The target was an ANTAR domain-containing protein from Actinokineospora, possibly a single domain of the full protein. The site addressed by the binder, an antibody Fv, spanned a helical surface and the loop that follows it near the C-terminus.

Target sequence: MPPAARQANTPDPRQITEDACCALVGAHTTIGADVVTAVVLQAAGELVNRARAPEEFRRLLHRRATARLAAMTGVLTPIKSG

Starting design: VH: EVQLVQSGAEVKKPGSSVKVSCKASGGTFKIYAYSWVRQAPGQGLEWMGAIIPVNGITNYAQKFQGRVTITADESTSTAYMELSSLRSEDTAVYYCARGFNIGGSANYWGQGTLVTVSS VL: NFMLTQPHSVSESPGKTVTISCTRSSGDIEDYYVQWYQQRPGSAPTTVIYEDDFRSSGVPDRFSGSIDSSSNSASLTISGLKTEDEADYYCQSFDSSINHGIFGGGTKLTVL

This is the structural model for those sequences.
């Protein structure tokens, strides 16, 4: 595996989850921050025993949380169209 | 931990309405979608509609459009489904279900509410 | 419109493995998540698999979900069959033409 971008500490699932919360709260300003946070935490709990590596956890968390937040608009898109 | 507890069985006459409740516990009520699914005796599952309480967006199956109203009360963590103009074909067990999207996926189900429509 | 086609019934002996298929007649199965629901006689459905292959809390790991794009189908696989697995099983996936999910017709699993 090629080296990832250098970080001072390799992110653990908690740090990855916190980063996703910050990013998605900023990206979904029409949804309250408490709602976005709850969605991200739920998805992270589902993934903690599924992902094999930190980068896989980050990608899956972002994809699933984003899909669930988008679904709150009442419009569903194909999971592969993004 | 997650529970969806529905109101009790009802016997109704044709032409009347029924309102079924679904009280949720475990987790944050408003971030999920709450769907209603019915099952006539000996039949499969039939999706009726859903609501997302945080923004009140609803989605109804075309078959029920105009007869079904789905609402939610955040203060009591309760979703409701009201079906009007009842007829004998509406005799079924009505389930609430909790999922992630207005499209009707479900992770948790209520115990079901039998509604019998007879004269 | 599309259909999710399931076999009407399947049967197998305790301890064996069964696979229940769910074939999408149009559109791509992999475009939308598939859920699997279990309904024992006289009981409410419960979710065993959601989002293609995630087991619900409390569902044993002998239940697994998978997607096969080449046959345009989803599968529920139950290994180590137990008599309590005897139930109806429904798949569900999204139909973009009506903007909501539809259920497959259901599969009755008999454990003999």
């Amino acid at each position: 595996m090629p080296p990832a971008a250098r970080q001072a500490n390799t992110p653990d699932p908690r740090q990855i989850t916190e980063d996703a919360c910050c990013a998605l709260v900023g990206a979904h300003t029409t949804i309250g921050a408490d709602v976005v946070t709850a969605v991200v935490l739920q998805a992270a709990g589902e993934l903690v025993n599924r992902a094999r590596a930190p980068e896989e956890f980050r990608r899956l968390l972002h994809r699933r949380a984003t899909a669930r937040l988008a679904a709150m608009t009442g419009v569903l898109t194909p999971i592969k169209s993004g | 931990e997650v529970q969806l507890v529905q109101s009790g069985a009802e016997v109704k006459k044709p032409g009347s309405s029924v309102k079924v409740s679904c009280k949720a516990s475990g987790g944050t009520f408003k971030i999920y979608a709450y769907s209603w699914v019915r099952q006539a005796p000996g039949q499969g599952l039939e999706w009726m509609g859903a609501i997302i309480p945080v923004n009140g967006i609803t989605n109804y199956a075309q078959k029920f459009q105009g007869r079904v109203t789905i609402t939610a009360d955040e203060s009591t963590s309760t979703a409701y489904m009201e079906l009007s103009s009842l007829r004998s074909e509406d005799t079924a067990v009505y389930y609430c279900a909790r999922g992630f999207n207005i499209g009707g996926s479900a992770n948790y189900w209520g115990q079901g509410t039998l509604v019998t429509v007879s004269s | 419109n599309f259909m999710l086609t399931q076999p009407h019934s399947v049967s197998e002996s305790p301890g064996k493995t069964v696979t229940i298929s769910c074939t999408r007649s149009s559109g791509d199965i992999e475009d939308y998540y598939v859920q699997w629901y279990q309904q024992r006689p006289g009981s409410a459905p419960t979710t065993v698999i959601y989002e293609d292959d995630f087991r619900s809390s409390g569902v044993p790991d002998r239940f697994s979900g998978s997607i096969d794009s080449s046959s345009n189908s989803a599968s529920l696989t139950i290994s180590g069959l137990k008599t309590e697995d005897e139930a109806d099983y429904y798949c569900q996936s999204f139909d973009s033409s009506i903007n909501h999910g539809i259920f497959g017709g259901g599969t009755k699993l008999t454990v003999l």

The helical part of the site included D34, V35, A38, V39, Q42, E46, R50, R64, R68 and A71 to T73, and the loop ran from G74 to K80. Target residues carry no prefix, while binder residues carry H: or L: for the heavy or light chain, numbered sequentially along each. All structures and effects on binding described here were computed, and none was measured. Each variant was compared with its parent, the best design up to that point, and its mutations were kept only where stated.

The form of the binder with K to S at position H:30 and F to L at position L:94 was predicted to grip the target about as tightly as the parent. Serine gave up the CDR-H1 salt bridge to D34, while leucine kept the CDR-L3 contact with L76. New polar contacts from the light chain to E46 and R64 may have offset the loss.

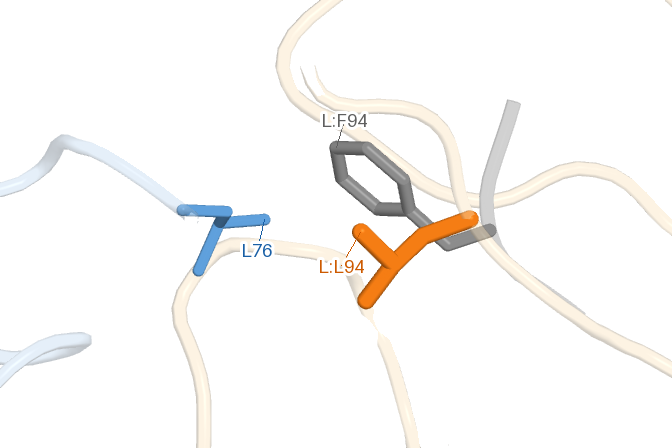
F to L at position L:94 beside target L76, with the old side chain in gray, the new one in orange and the target in blue. These views use one predicted model apiece and draw its polar contacts as dashes; the text counts only contacts that most of the models share.

With I to K at position H:31 and I to D at position H:57, predicted binding weakened. H:I31 had rested against A38 and V39, and H:I57 against T73. The variant could not be placed reliably. Charges probably suited these nonpolar contacts poorly, though neither mutation was tested alone.

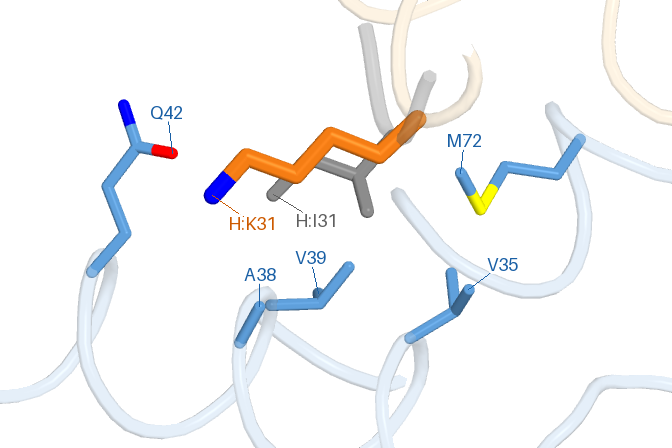
I to K at position H:31, with target V35, A38, V39, Q42 and M72.

For the variant with Y to K at position L:50 and F to Y at position L:94, the modelled interface bound much as before. Framework residue L:Y50 had only grazed E46 and R68, whereas lysine formed a salt bridge with E46. L:Y94 stayed against L76. The added charge pairing brought no evident gain, perhaps because such pairs must compete with water.

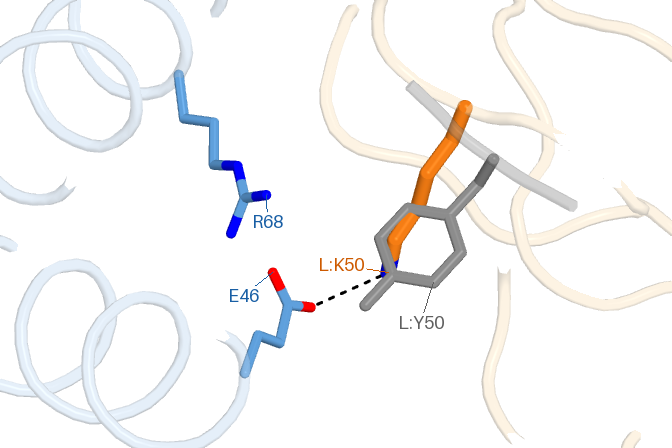
Y to K at position L:50, with target E46 and R68.

The binder bearing N to R at position H:55 and E to K at position L:51 was predicted to engage the target far less tightly than the parent. H:N55 had hydrogen-bonded to the M72 backbone, and L:E51, in CDR-L2, had formed salt bridges with R64 and R68. No dependable pose emerged. A lysine facing those arginines would be expected to repel them, although the lost hydrogen bond may also have mattered.

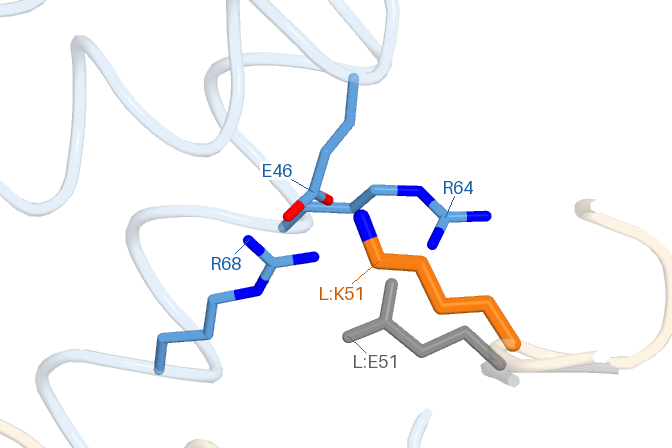
E to K at position L:51, overlaid on the parent's pose, with target E46, R64 and R68.

The form with N to H at position H:101 and E to I at position L:30 gripped the target about as tightly as the parent in the prediction. In CDR-H3, histidine lay against A71 where asparagine had met L76. L:E30 had only brushed K80, and its replacement made a backbone hydrogen bond to it. These changes apparently amounted to little.

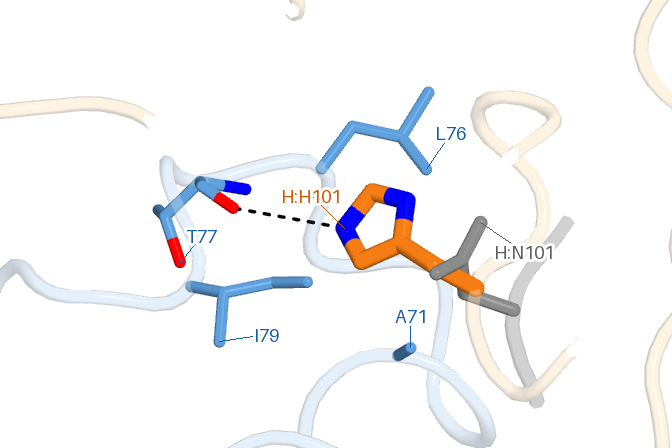
N to H at position H:101, with target A71, L76, T77 and I79.

With Y to V at position L:33 and E to A at position L:51, computed binding weakened sharply. The mutations removed the ring that had covered I79 and the carboxylate that had paired with R64 and R68, and the binder's placement became uncertain. Alanine adds no repulsion, so simply losing the parent's interactions may have been enough.

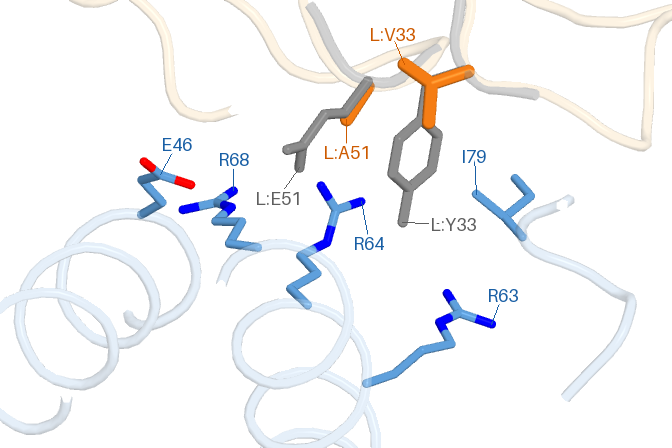
Y to V at position L:33 and E to A at position L:51, overlaid on the parent's pose, with target residues including R64, R68 and I79.

For the variant with F to Y at both positions H:100 and L:94, the interface was predicted to bind about the same. The rings kept their respective contacts with R68 and L76, while H:Y100 added a hydrogen bond to E46 and L:Y94 added one to the L76 backbone. Both sites had room for a hydroxyl, but the extra bonds yielded no clear advantage.

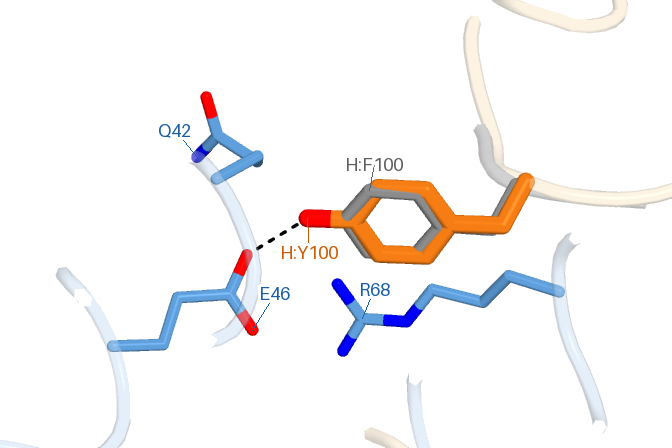
F to Y at position H:100, with target Q42, E46 and R68.

The binder bearing I to F at position H:52 and F to Y at position L:94 was predicted to engage the target more tightly, and it became the parent. In CDR-H2, phenylalanine took over the contact with M72, and a broad ring plausibly fitted methionine better. L:Y94 again bonded to the L76 backbone, while L:Y32 reached L76 and L:Y50 hydrogen-bonded to E46. Those light-chain contacts had also appeared in the preceding variant, which pointed toward H:F52 without isolating it.

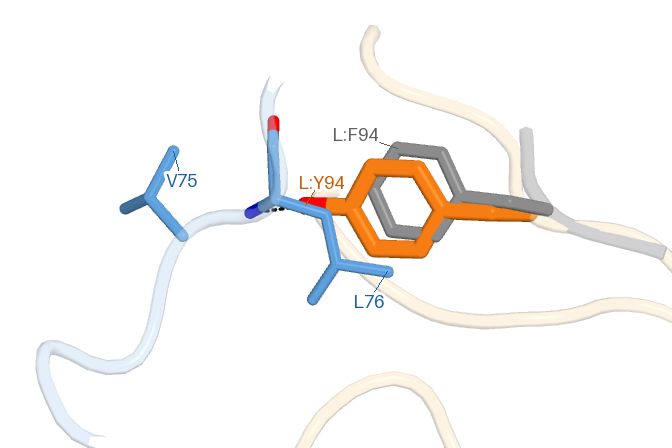
F to Y at position L:94, with target V75 and L76.

The form with E to W at position L:51 and D to V at position L:52 had a far weaker predicted grip than the new parent. L:D52 had made no lasting contact, whereas L:E51 had held R64 and R68. The variant gave no trustworthy pose, but trading that charge pairing for a bulky neutral ring seemed the likelier cause.

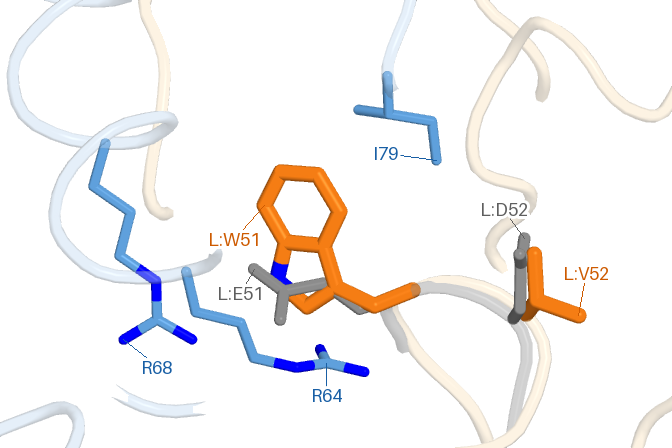
E to W at position L:51 and D to V at position L:52, overlaid on the parent's pose, with target R64, R68 and I79.

With F to R at position H:100 and E to Y at position L:30, modelled binding fell steeply. H:F100 had lain against E46 and R68, while L:E30 had only skimmed I79 and S81. The new contacts could not be established. Arginine might in principle have paired with E46, but it also replaced a ring beside R68 with a like charge, which may have cost more.

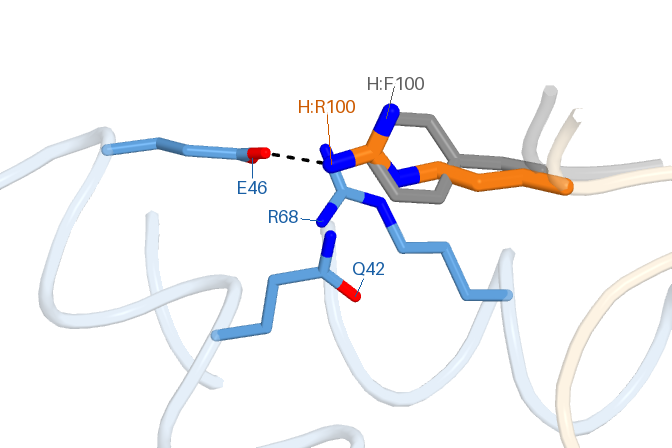
F to R at position H:100, with target Q42, E46 and R68.

For the variant with N to D at position H:101 and Y to H at position L:50, the computed interface bound better, and both mutations were carried forward. Aspartate kept the contact with L76. Histidine lost the tyrosine's hydrogen bond to E46 and only grazed R68. Elsewhere, L:E30 gained a salt bridge to K80, and L:Y94 lost its bond to the L76 backbone. These mixed changes did not readily explain the gain, although added negative charge may have suited an arginine-rich site.

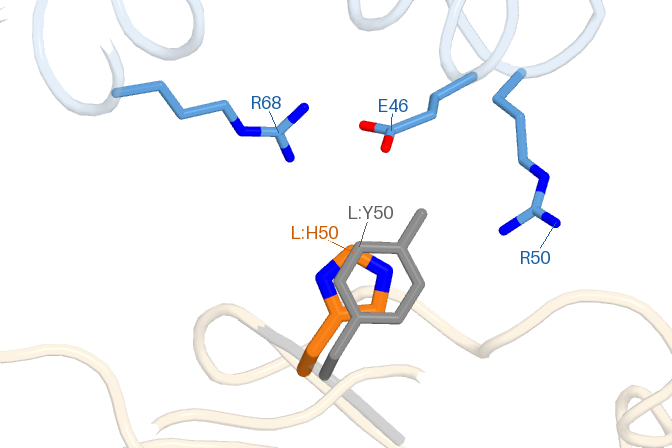
Y to H at position L:50, with target E46, R50 and R68.

The binder bearing G to R at position H:103 and Y to R at position L:33 was predicted to engage the target far less tightly than the parent. H:G103 had sat at the edge of L76, and L:Y33 against I79. Neither arginine found a stable partner, and heavy-chain contacts with T73, G74 and L76 disappeared. Long, charged side chains seemed to disturb the fit along the target's loop.

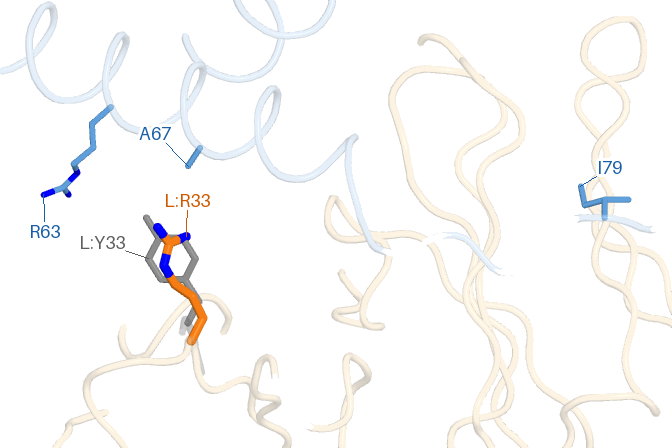
Y to R at position L:33, with target R63, A67 and I79.

The form with I to N at position H:31 and D to T at position H:101 gripped far less tightly in the model. Isoleucine had nestled against V35, A38 and V39, a surface that asparagine scarcely reached. Threonine kept L76 and added A71, but other contacts with M72 and G74 were lost, and L:E51 came close to the like-charged E46. As with the earlier lysine, a polar residue at H:31 probably mismatched the hydrophobic patch, though removing the aspartate may have contributed.

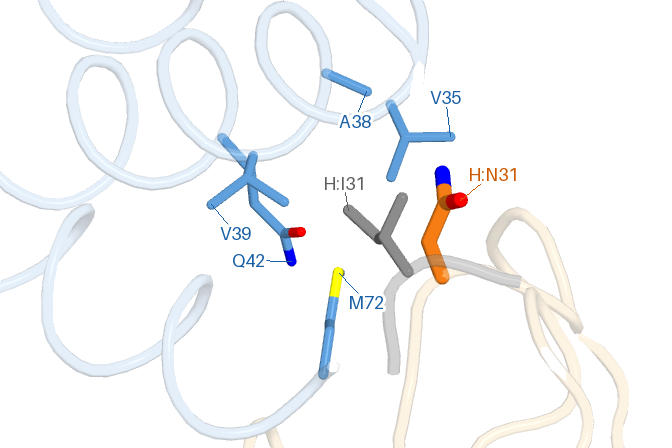
I to N at position H:31, with target V35, A38, V39, Q42 and M72.

With S to L at position L:56 and N to S at position L:99, predicted binding held steady. L:S56 had made only glancing contact with R50, and leucine made none that persisted. Neither residue at L:99 engaged the target, so both positions appeared peripheral.

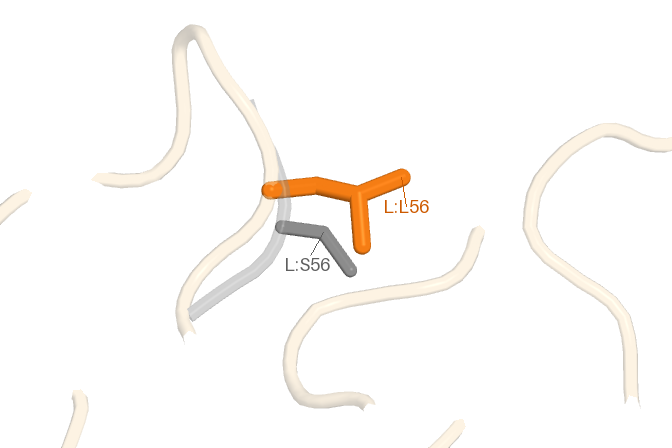
S to L at position L:56, with no target residue near enough to be drawn.

For the variant with F to I at position H:52 and I to R at position H:57, the interface was predicted to bind far worse. Restoring isoleucine at H:52 kept M72 but surrendered A71, which the ring had reached in this parent. Arginine exchanged a close fit against T73 for marginal contact with T73 and G74, and H:V54 lost M72. CDR-H2 seemed to loosen as a whole, and the effects of the mutations could not be separated.

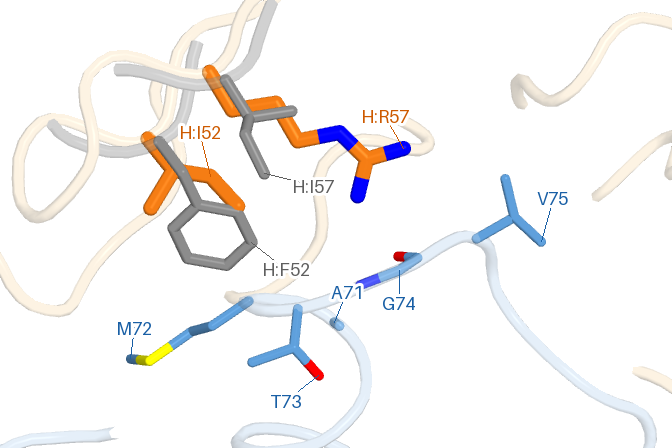
F to I at position H:52 and I to R at position H:57, with target A71 through V75.

The binder bearing I to T at position H:102 and H to E at position L:100 was computed to engage the target more tightly than the parent, and replaced it. Isoleucine had simply leaned on G74, whereas threonine hydrogen-bonded to its backbone, which a glycine leaves accessible. Position L:100 had no steady partner before or after. The new bond was the most visible explanation, but a longer-range effect of the glutamate remained possible.

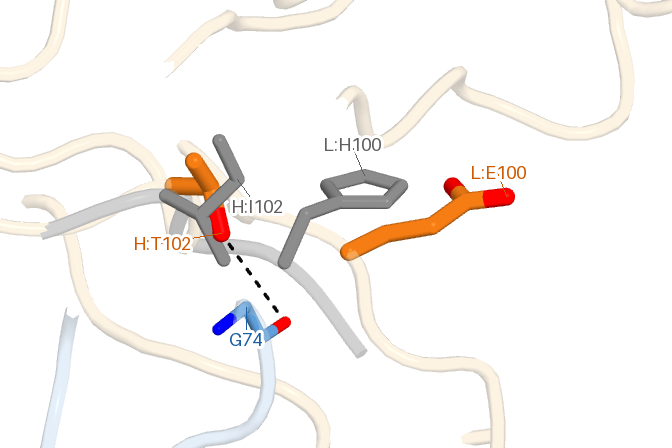
I to T at position H:102 and H to E at position L:100, with target G74.

The form with I to Y at position H:31 and F to V at position H:52 was predicted to grip far less tightly. In the parent, H:I31 had fitted against A38 and V39, and H:F52 against A71 and M72. No reliable pose was obtained. Tyrosine may have been too large for the first patch, valine too small for the second, or both.

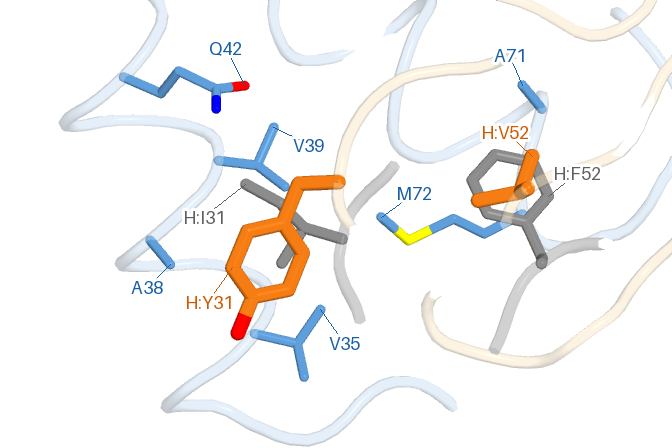
I to Y at position H:31 and F to V at position H:52, with target residues including A38, V39, A71 and M72.

With Y to T at position H:32 and Y to H at position L:32, predicted binding weakened greatly. H:Y32 had rested on Q42, which threonine hardly reached. L:Y32 had spread across L76, T77 and P78, and histidine held none of them. The binder shifted, losing the D34 salt bridge, the hydrogen bond to the M72 backbone and the T73 contact. One or both tyrosines therefore seemed to help set its orientation.

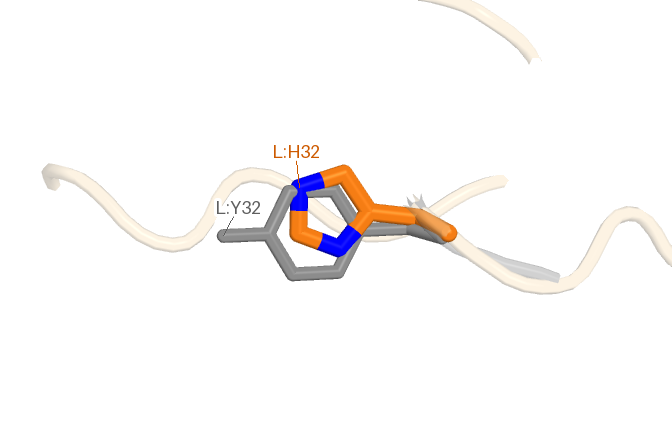
Y to H at position L:32, with the parent overlaid on the variant's pose and no target residue near enough to be drawn.

The best design overall was the variant that introduced H:T102 and L:E100, having inherited H:F52, L:Y94, H:D101 and L:H50. Its predicted binding was far better than that of the starting design, and its interface was modelled with confidence.

Final design: VH: EVQLVQSGAEVKKPGSSVKVSCKASGGTFKIYAYSWVRQAPGQGLEWMGAIFPVNGITNYAQKFQGRVTITADESTSTAYMELSSLRSEDTAVYYCARGFDTGGSANYWGQGTLVTVSS VL: NFMLTQPHSVSESPGKTVTISCTRSSGDIEDYYVQWYQQRPGSAPTTVIHEDDFRSSGVPDRFSGSIDSSSNSASLTISGLKTEDEADYYCQSYDSSINEGIFGGGTKLTVL

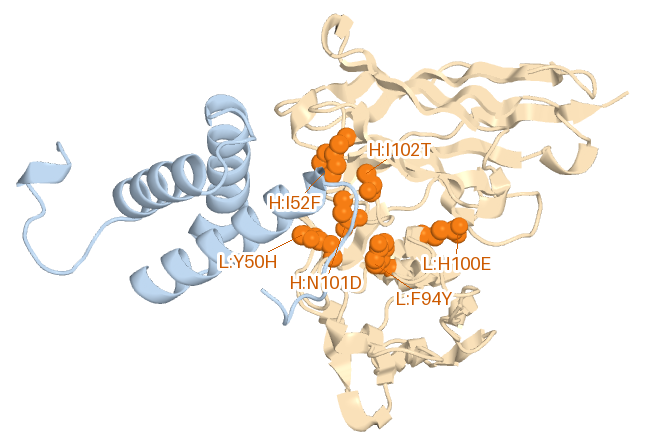
The final complex, with the target in pale blue, the binder in pale orange and the side chains that differ from the start as orange spheres.

Taken together, the predictions favored well-sized hydrophobic side chains on the nonpolar parts of the helices: isoleucine at H:31 against A38 and V39, phenylalanine at H:52 against A71 and M72, and isoleucine at H:57 against T73. On the polar part, they favored glutamate at L:51 for R64 and R68, an aromatic ring at H:100 beside R68, and tyrosine at H:32 on Q42. Along the loop, they favored tyrosines at L:32 and L:33 over L76 to I79, and a small hydrogen-bonding residue at H:102 for the G74 backbone. Acidic residues at H:101 and L:100 accompanied gains, while H:30, L:50, L:56, L:94 and L:99 tolerated the replacements tried.

The predictions disfavored removing the acid at L:51, putting polar or oversized residues at H:31, placing a charge at H:57, and exchanging the rings at H:32, H:52, H:100, L:32 or L:33 for smaller or positively charged side chains. Because the mutations came in pairs, each preference remained an inference. An extra hydrogen bond or salt bridge often left predicted binding unchanged, and the gains came with both the hydrophobic fit and the pairing with R64 and R68 intact.